Q: What surface does this nanobody cover on its target, a DUF3630 domain-containing protein from Shewanella?

Target: MKLTAIKLDRDTLSLSIQADIDFEQFELFAEPFAKALDCHVVERQWGADRHQWLLEFEGTHLQLHYEFYGDICWLSTDREDEYEVLVYLAELMKPYTN

Starting binder: EVQLLESGGGEVQPGGSLRLSCAASGFNGPLEARSWYRQAPGKQREWVSTILNVSTFKYAESVKGRFTISRDNAKNTLYLQMSSLRAEDTAVYYCAAHLKQNSPVYDYAYWGQGTLVTVKP

Predicted structure:
């Protein structure tokens, strides 16, 4: 798994991820990504122009998103008190970041 | 119920500028990525721009350098600043939002009613 950049944003409760992602084979990115972060994949959903996977990290639910047209990938949390999980996961991602 | 309300459309001369707004209401929690689309008469809807946050955004090639997407999360408002407008930019402009959900209900972009932009010949 190779990431070229990651960026936290508290205002949107998001962690953006830049990587080489194939929309039609999203699982080739997302399965190793979830495994590397010790996340459980609870649900896999997709539509015509996006993927949205529900992940769980130690009791916290996270959404992994990919939007095709913008080529944008990110993790998000629903609650502000869950943002620290994104901060921790960003640290775990650093060894995979170029 | 989620509602998206576009405004700011109108008539403009070529080379002119307009600022579109999209106010969002009826949702719980922060919105995810926000987008602009447009549809010219007789054509398929086309993607214009998507923004996640101040550092993560993209544009369709046809509008790069002329359009700027932004969002004001305190006002739940999405903007599209359009400049150097051309006749081919004439279209109904729609904002779209994907909601952050606690459940796995996906595949729907919420759409506004649209705002008409006309660039005179």

A: It covers mostly β-strands and their adjoining loops, where the target's I72 and W74 lie among polar and charged residues such as R50, H65 and E67. Numbering is sequential along each chain and follows no antibody scheme. All structures and binding effects here are computed rather than measured, and may be mistaken.

Q: Binder T50 and S55, in CDR2, respectively rest on target I72 and graze K7, while K100 in CDR3 hydrogen-bonds to the backbone of target T12 and T77. How does T50→K + S55→K + K100→D rate?

A: Most likely harmful to predicted binding. No reliable pose emerges. Aspartate cannot donate hydrogen bonds as lysine does, which may matter, but any of the three substitutions could be responsible.

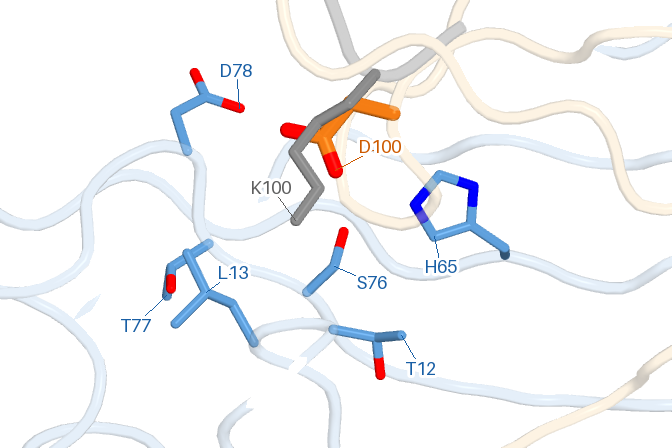
K100→D overlaid on the earlier pose near target T12 and T77, with the old side chain gray, the new one orange and target residues blue. The close-ups each come from a single predicted structure, whose polar contacts are dashed; some don't hold up in repeat predictions, and the text doesn't count them.

Q: Binder A33, in CDR1, lies against target W74. Does A33→Y + K100→S improve on the start's affinity?

A: No, predicted affinity drops, and the binder's placement is uncertain. Tyrosine may crowd W74, or serine may be too short to reach the target backbone.

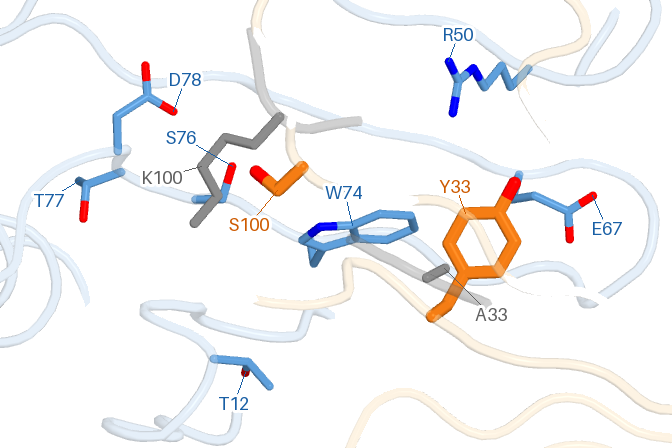
A33→Y and K100→S with target W74, E67, T12 and T77.

Q: Binder L52, in CDR2, contacts target I72 and W74. Is binding enhanced by A33→L + L52→E?

A: No, it is predicted to diminish, with no dependable pose. Extra bulk at 33 or a charge against hydrophobic side chains could explain it. The start remains the current lead.

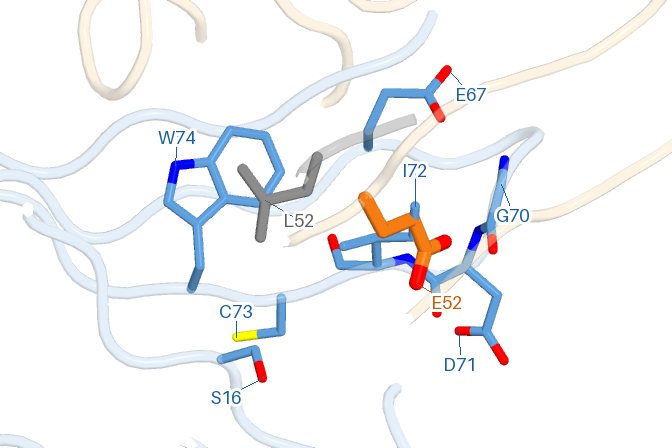
L52→E overlaid on the earlier pose beside target I72 and W74.

Q: In CDR3, N102 grazes target D78, P104 grazes target E43 and Q45, and D107 has no steady partner. What happens with N102→I + P104→Y + D107→Q?

A: Predicted affinity rises, and this becomes the current lead. I102 rests against target D78, while Y104 contacts target E43 and forms a backbone hydrogen bond to Q45. Replacing proline frees a backbone NH, which may help the loop pair with a strand, though the credit cannot be divided.

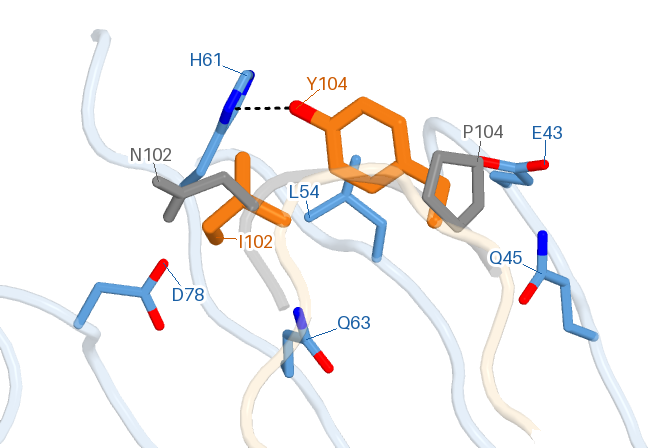
N102→I and P104→Y with target D78, E43 and Q45.

Q: Binder K58, in CDR2, lies against target G70 and I72. Is K58→T favourable?

A: Yes, favourable in the prediction, and it is carried forward. Threonine keeps both contacts and adds a hydrogen bond to the G70 backbone. A short side chain with a hydroxyl seems well matched to this target loop.

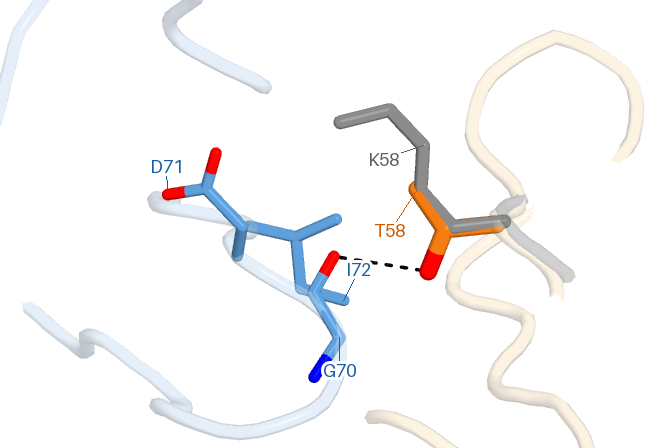
K58→T beside target G70, D71 and I72.

Q: Binder S55 now rests on target K7. How does S55→G rate?

A: Most likely very harmful to predicted binding, and no pose is trustworthy. Glycine removes the side chain and may loosen CDR2, but that small contact hardly explains so large a loss.

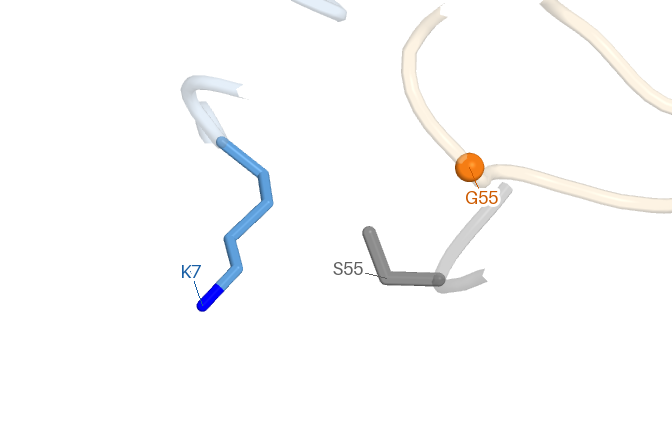
S55→G overlaid on the earlier pose beside target K7.

Q: Binder T58 bonds to the target's G70 backbone and touches I72. Does T58→L improve affinity?

A: No, computed affinity drops sharply, without a settled pose. Leucine is larger and lacks the hydroxyl. Since lysine also ranks below threonine, this position probably prefers a compact hydrogen-bonding residue.

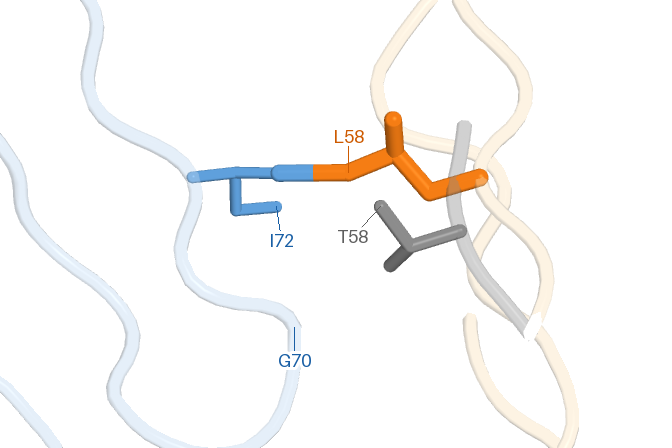
T58→L beside target G70 and I72.

Q: E32 in CDR1 hydrogen-bonds to target H65, W74 and S76, while Y108 in CDR3 only brushes target R50. Is binding enhanced by E32→R + Y108→F?

A: No, it is predicted to be greatly diminished, and the pose is unresolved. Swapping a well-connected acceptor for a long, positive donor is the likelier cause, although this variant does not isolate it.

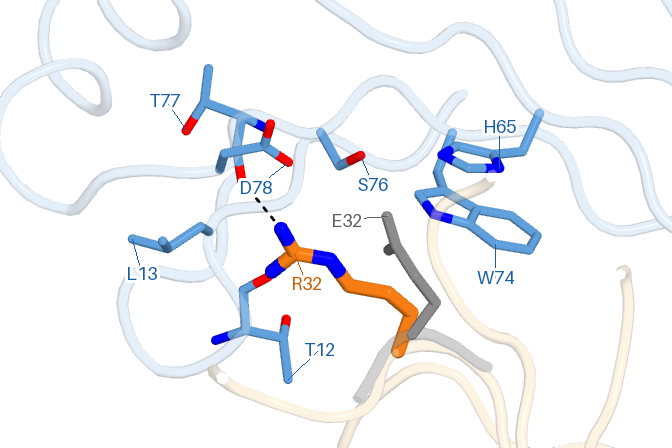
E32→R with target H65, W74 and S76.

Q: In the current lead, A33 touches target W74 and I102 touches target Q63. What happens with A33→S + I102→F?

A: Predicted affinity rises greatly, and both substitutions are kept. S33 stays against W74 and hydrogen-bonds to target E67, while F102 spreads across target H61, L62, Q63, S76, T77 and D78. Binder N53, Y104 and Y106 gain contacts with target T12, V42 and Q45 respectively, though binder T50 lets go of E67 and I72. Serine plausibly adds a bond with little bulk, and the ring covers more surface than isoleucine. Either or both could drive the gain.

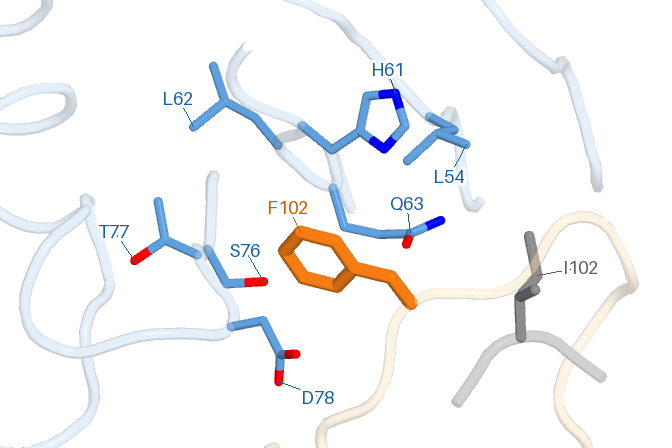
I102→F with target H61, Q63, S76 and D78, the old binder overlaid on the new pose.

Q: Binder S33 bonds to target E67, and Y104 lies on target V42, E43 and L54 with a backbone bond to Q45. Is S33→M + Y104→W favourable?

A: No, it is predicted to be strongly unfavourable. M33 touches target E67 and W74 without the hydrogen bond, and W104 merely brushes Q45. Binder T50 and T58 gain contact with target I72, but N53 loses target T12 and Y106 loses target G47. The larger side chains may fit poorly enough to shift the interface.

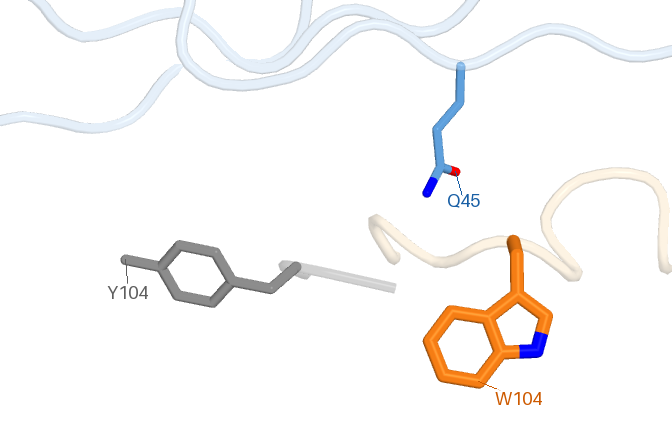
Y104→W beside target Q45, the old binder overlaid on the new pose.

Q: Binder Q107 now rests against target Q52. How does Q107→T rate?

A: Most likely harmful to predicted binding. Threonine gains a hydrogen bond to Q52, but binder E32 loses its packing against target H65, and Y104 loses target V42 and E43. The local bond apparently fails to repay the losses elsewhere.

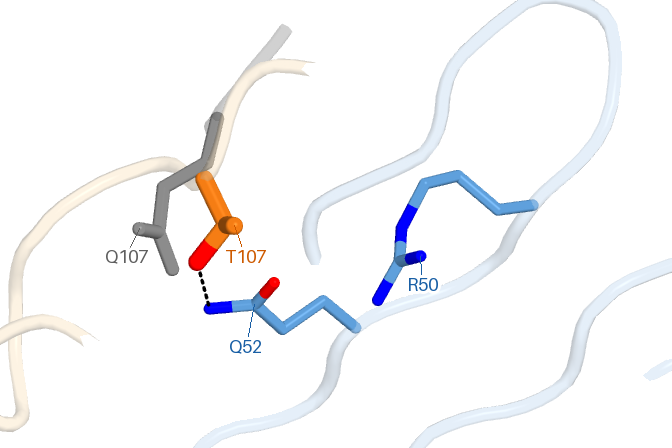
Q107→T beside target R50 and Q52.

Q: Binder S33 bonds to target E67, H98 in CDR3 bonds to target R50, and F102 covers the patch around target Q63. Does S33→E + H98→Y + F102→H improve affinity?

A: No, predicted affinity drops steeply, leaving no credible pose. Glutamate may repel E67, tyrosine may crowd R50, and the more polar histidine may cover the patch less well. Their effects cannot be separated.

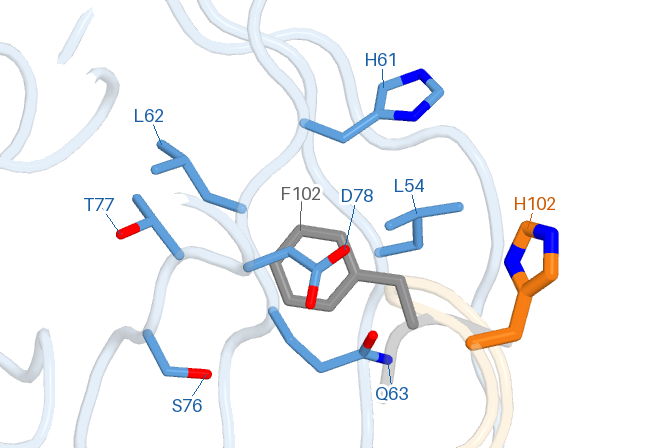
F102→H overlaid on the earlier pose near target H61, Q63, S76 and D78.

Q: Binder S35, in CDR1, only just reaches target E67. Is binding enhanced by S35→H?

A: Yes, modelled binding is enhanced, making this the current lead. Histidine also only grazes E67. Binder Q107 gains a backbone hydrogen bond to target R50 while H98 loses its bond to that residue. The effect may be indirect, as the contacts do not clearly explain it.

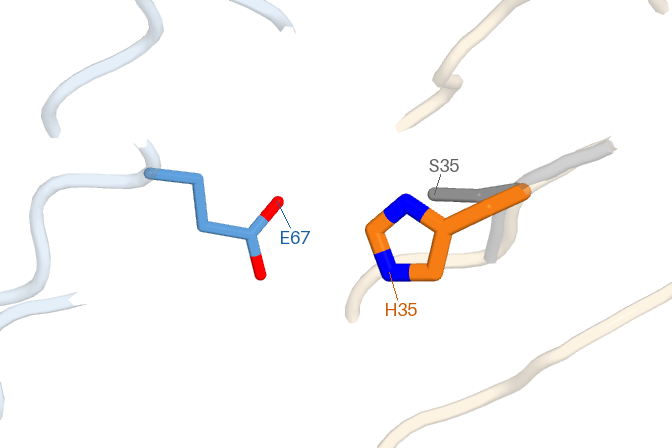
S35→H beside target E67.

Q: Binder T50 skims target E67, G70 and I72. Y106 lies along target Q45, W46, G47 and R50, with a backbone bond to Q45, and Q107 makes backbone bonds to target R50 and Q52. What happens with T50→V + Y106→F + Q107→H?

A: Predicted affinity holds about steady, so the current lead stays. V50 contacts I72, F106 keeps W46 and G47, and H107 only brushes R50. Those backbone bonds disappear, as does binder T58's packing against G70, while binder H35 gains a bond to E67. Gains and losses may roughly cancel.

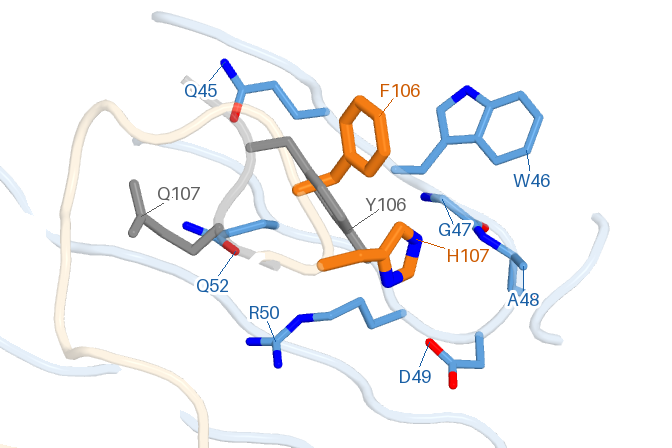
Y106→F and Q107→H with target Q45, W46, G47, R50 and Q52.

Q: Binder L52 sits against target W74. Is L52→I favourable?

A: It is predicted to be neutral and is not carried forward. Isoleucine touches both I72 and W74 on the target. Among other shifts, binder S33 trades its bond to target E67 for one to R50, and V105 loses a backbone bond to target Q52. Either hydrophobic isomer seems to serve.

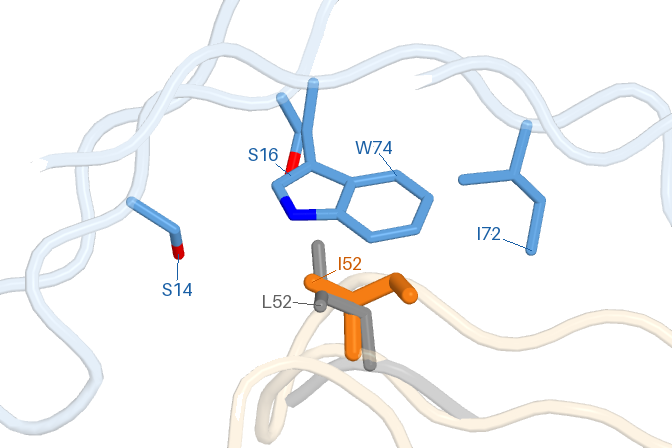
L52→I with target S14, S16, I72 and W74.

Q: In the current lead, S33 bonds to target E67, L52 touches target W74, and Y106 lies along the stretch around target W46. How does S33→R + L52→I + Y106→H rate?

A: Most likely very harmful to predicted binding, with no convincing pose. Since L52→I alone is neutral, suspicion falls on the other two. Arginine may be too large beside W74, and histidine may replace tyrosine's contacts poorly.

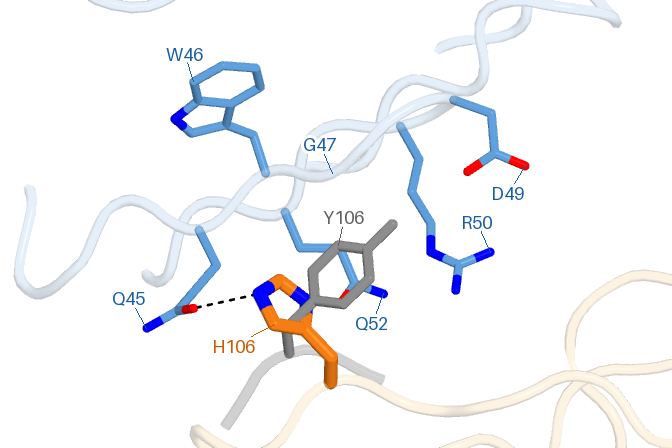
Y106→H overlaid on the earlier pose near target Q45, W46, G47 and R50.

Q: Which variant ranks best overall?

A: The one carrying A33→S + S35→H + K58→T + N102→F + P104→Y + D107→Q. It is predicted to bind far better than the start, with a confidently modelled interface.

Its sequence: EVQLLESGGGEVQPGGSLRLSCAASGFNGPLESRHWYRQAPGKQREWVSTILNVSTFTYAESVKGRFTISRDNAKNTLYLQMSSLRAEDTAVYYCAAHLKQFSYVYQYAYWGQGTLVTVKP

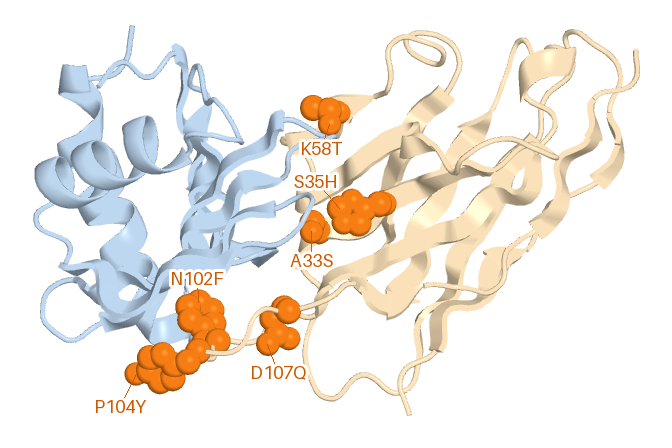
The whole final complex, with the target pale blue, the binder pale orange and side chains that differ from the start as orange spheres.

Q: What does this target want from a binder?

A: Around target W74, the predictions favour a hydrogen-bond acceptor like glutamate at binder position 32, a small polar serine at 33, and leucine or isoleucine at 52. They also favour histidine at 35, serine over glycine at 55, and threonine at 58 to reach the target's G70 backbone.

In CDR3, they favour lysine at 100 donating to the target backbone, phenylalanine at 102 covering the patch around target Q63, and tyrosine at 104. Binder residues 104 to 107 tie the loop to target Q45, R50 and Q52 through backbone hydrogen bonds, with glutamine preferred to threonine at 107.

The predictions argue most directly against glycine at 55 and leucine at 58. They also disfavour bulk or charge at 33, charge reversal at 32 or 100, an acid at 52 and tryptophan at 104, although those warnings rest on variants with several substitutions at once.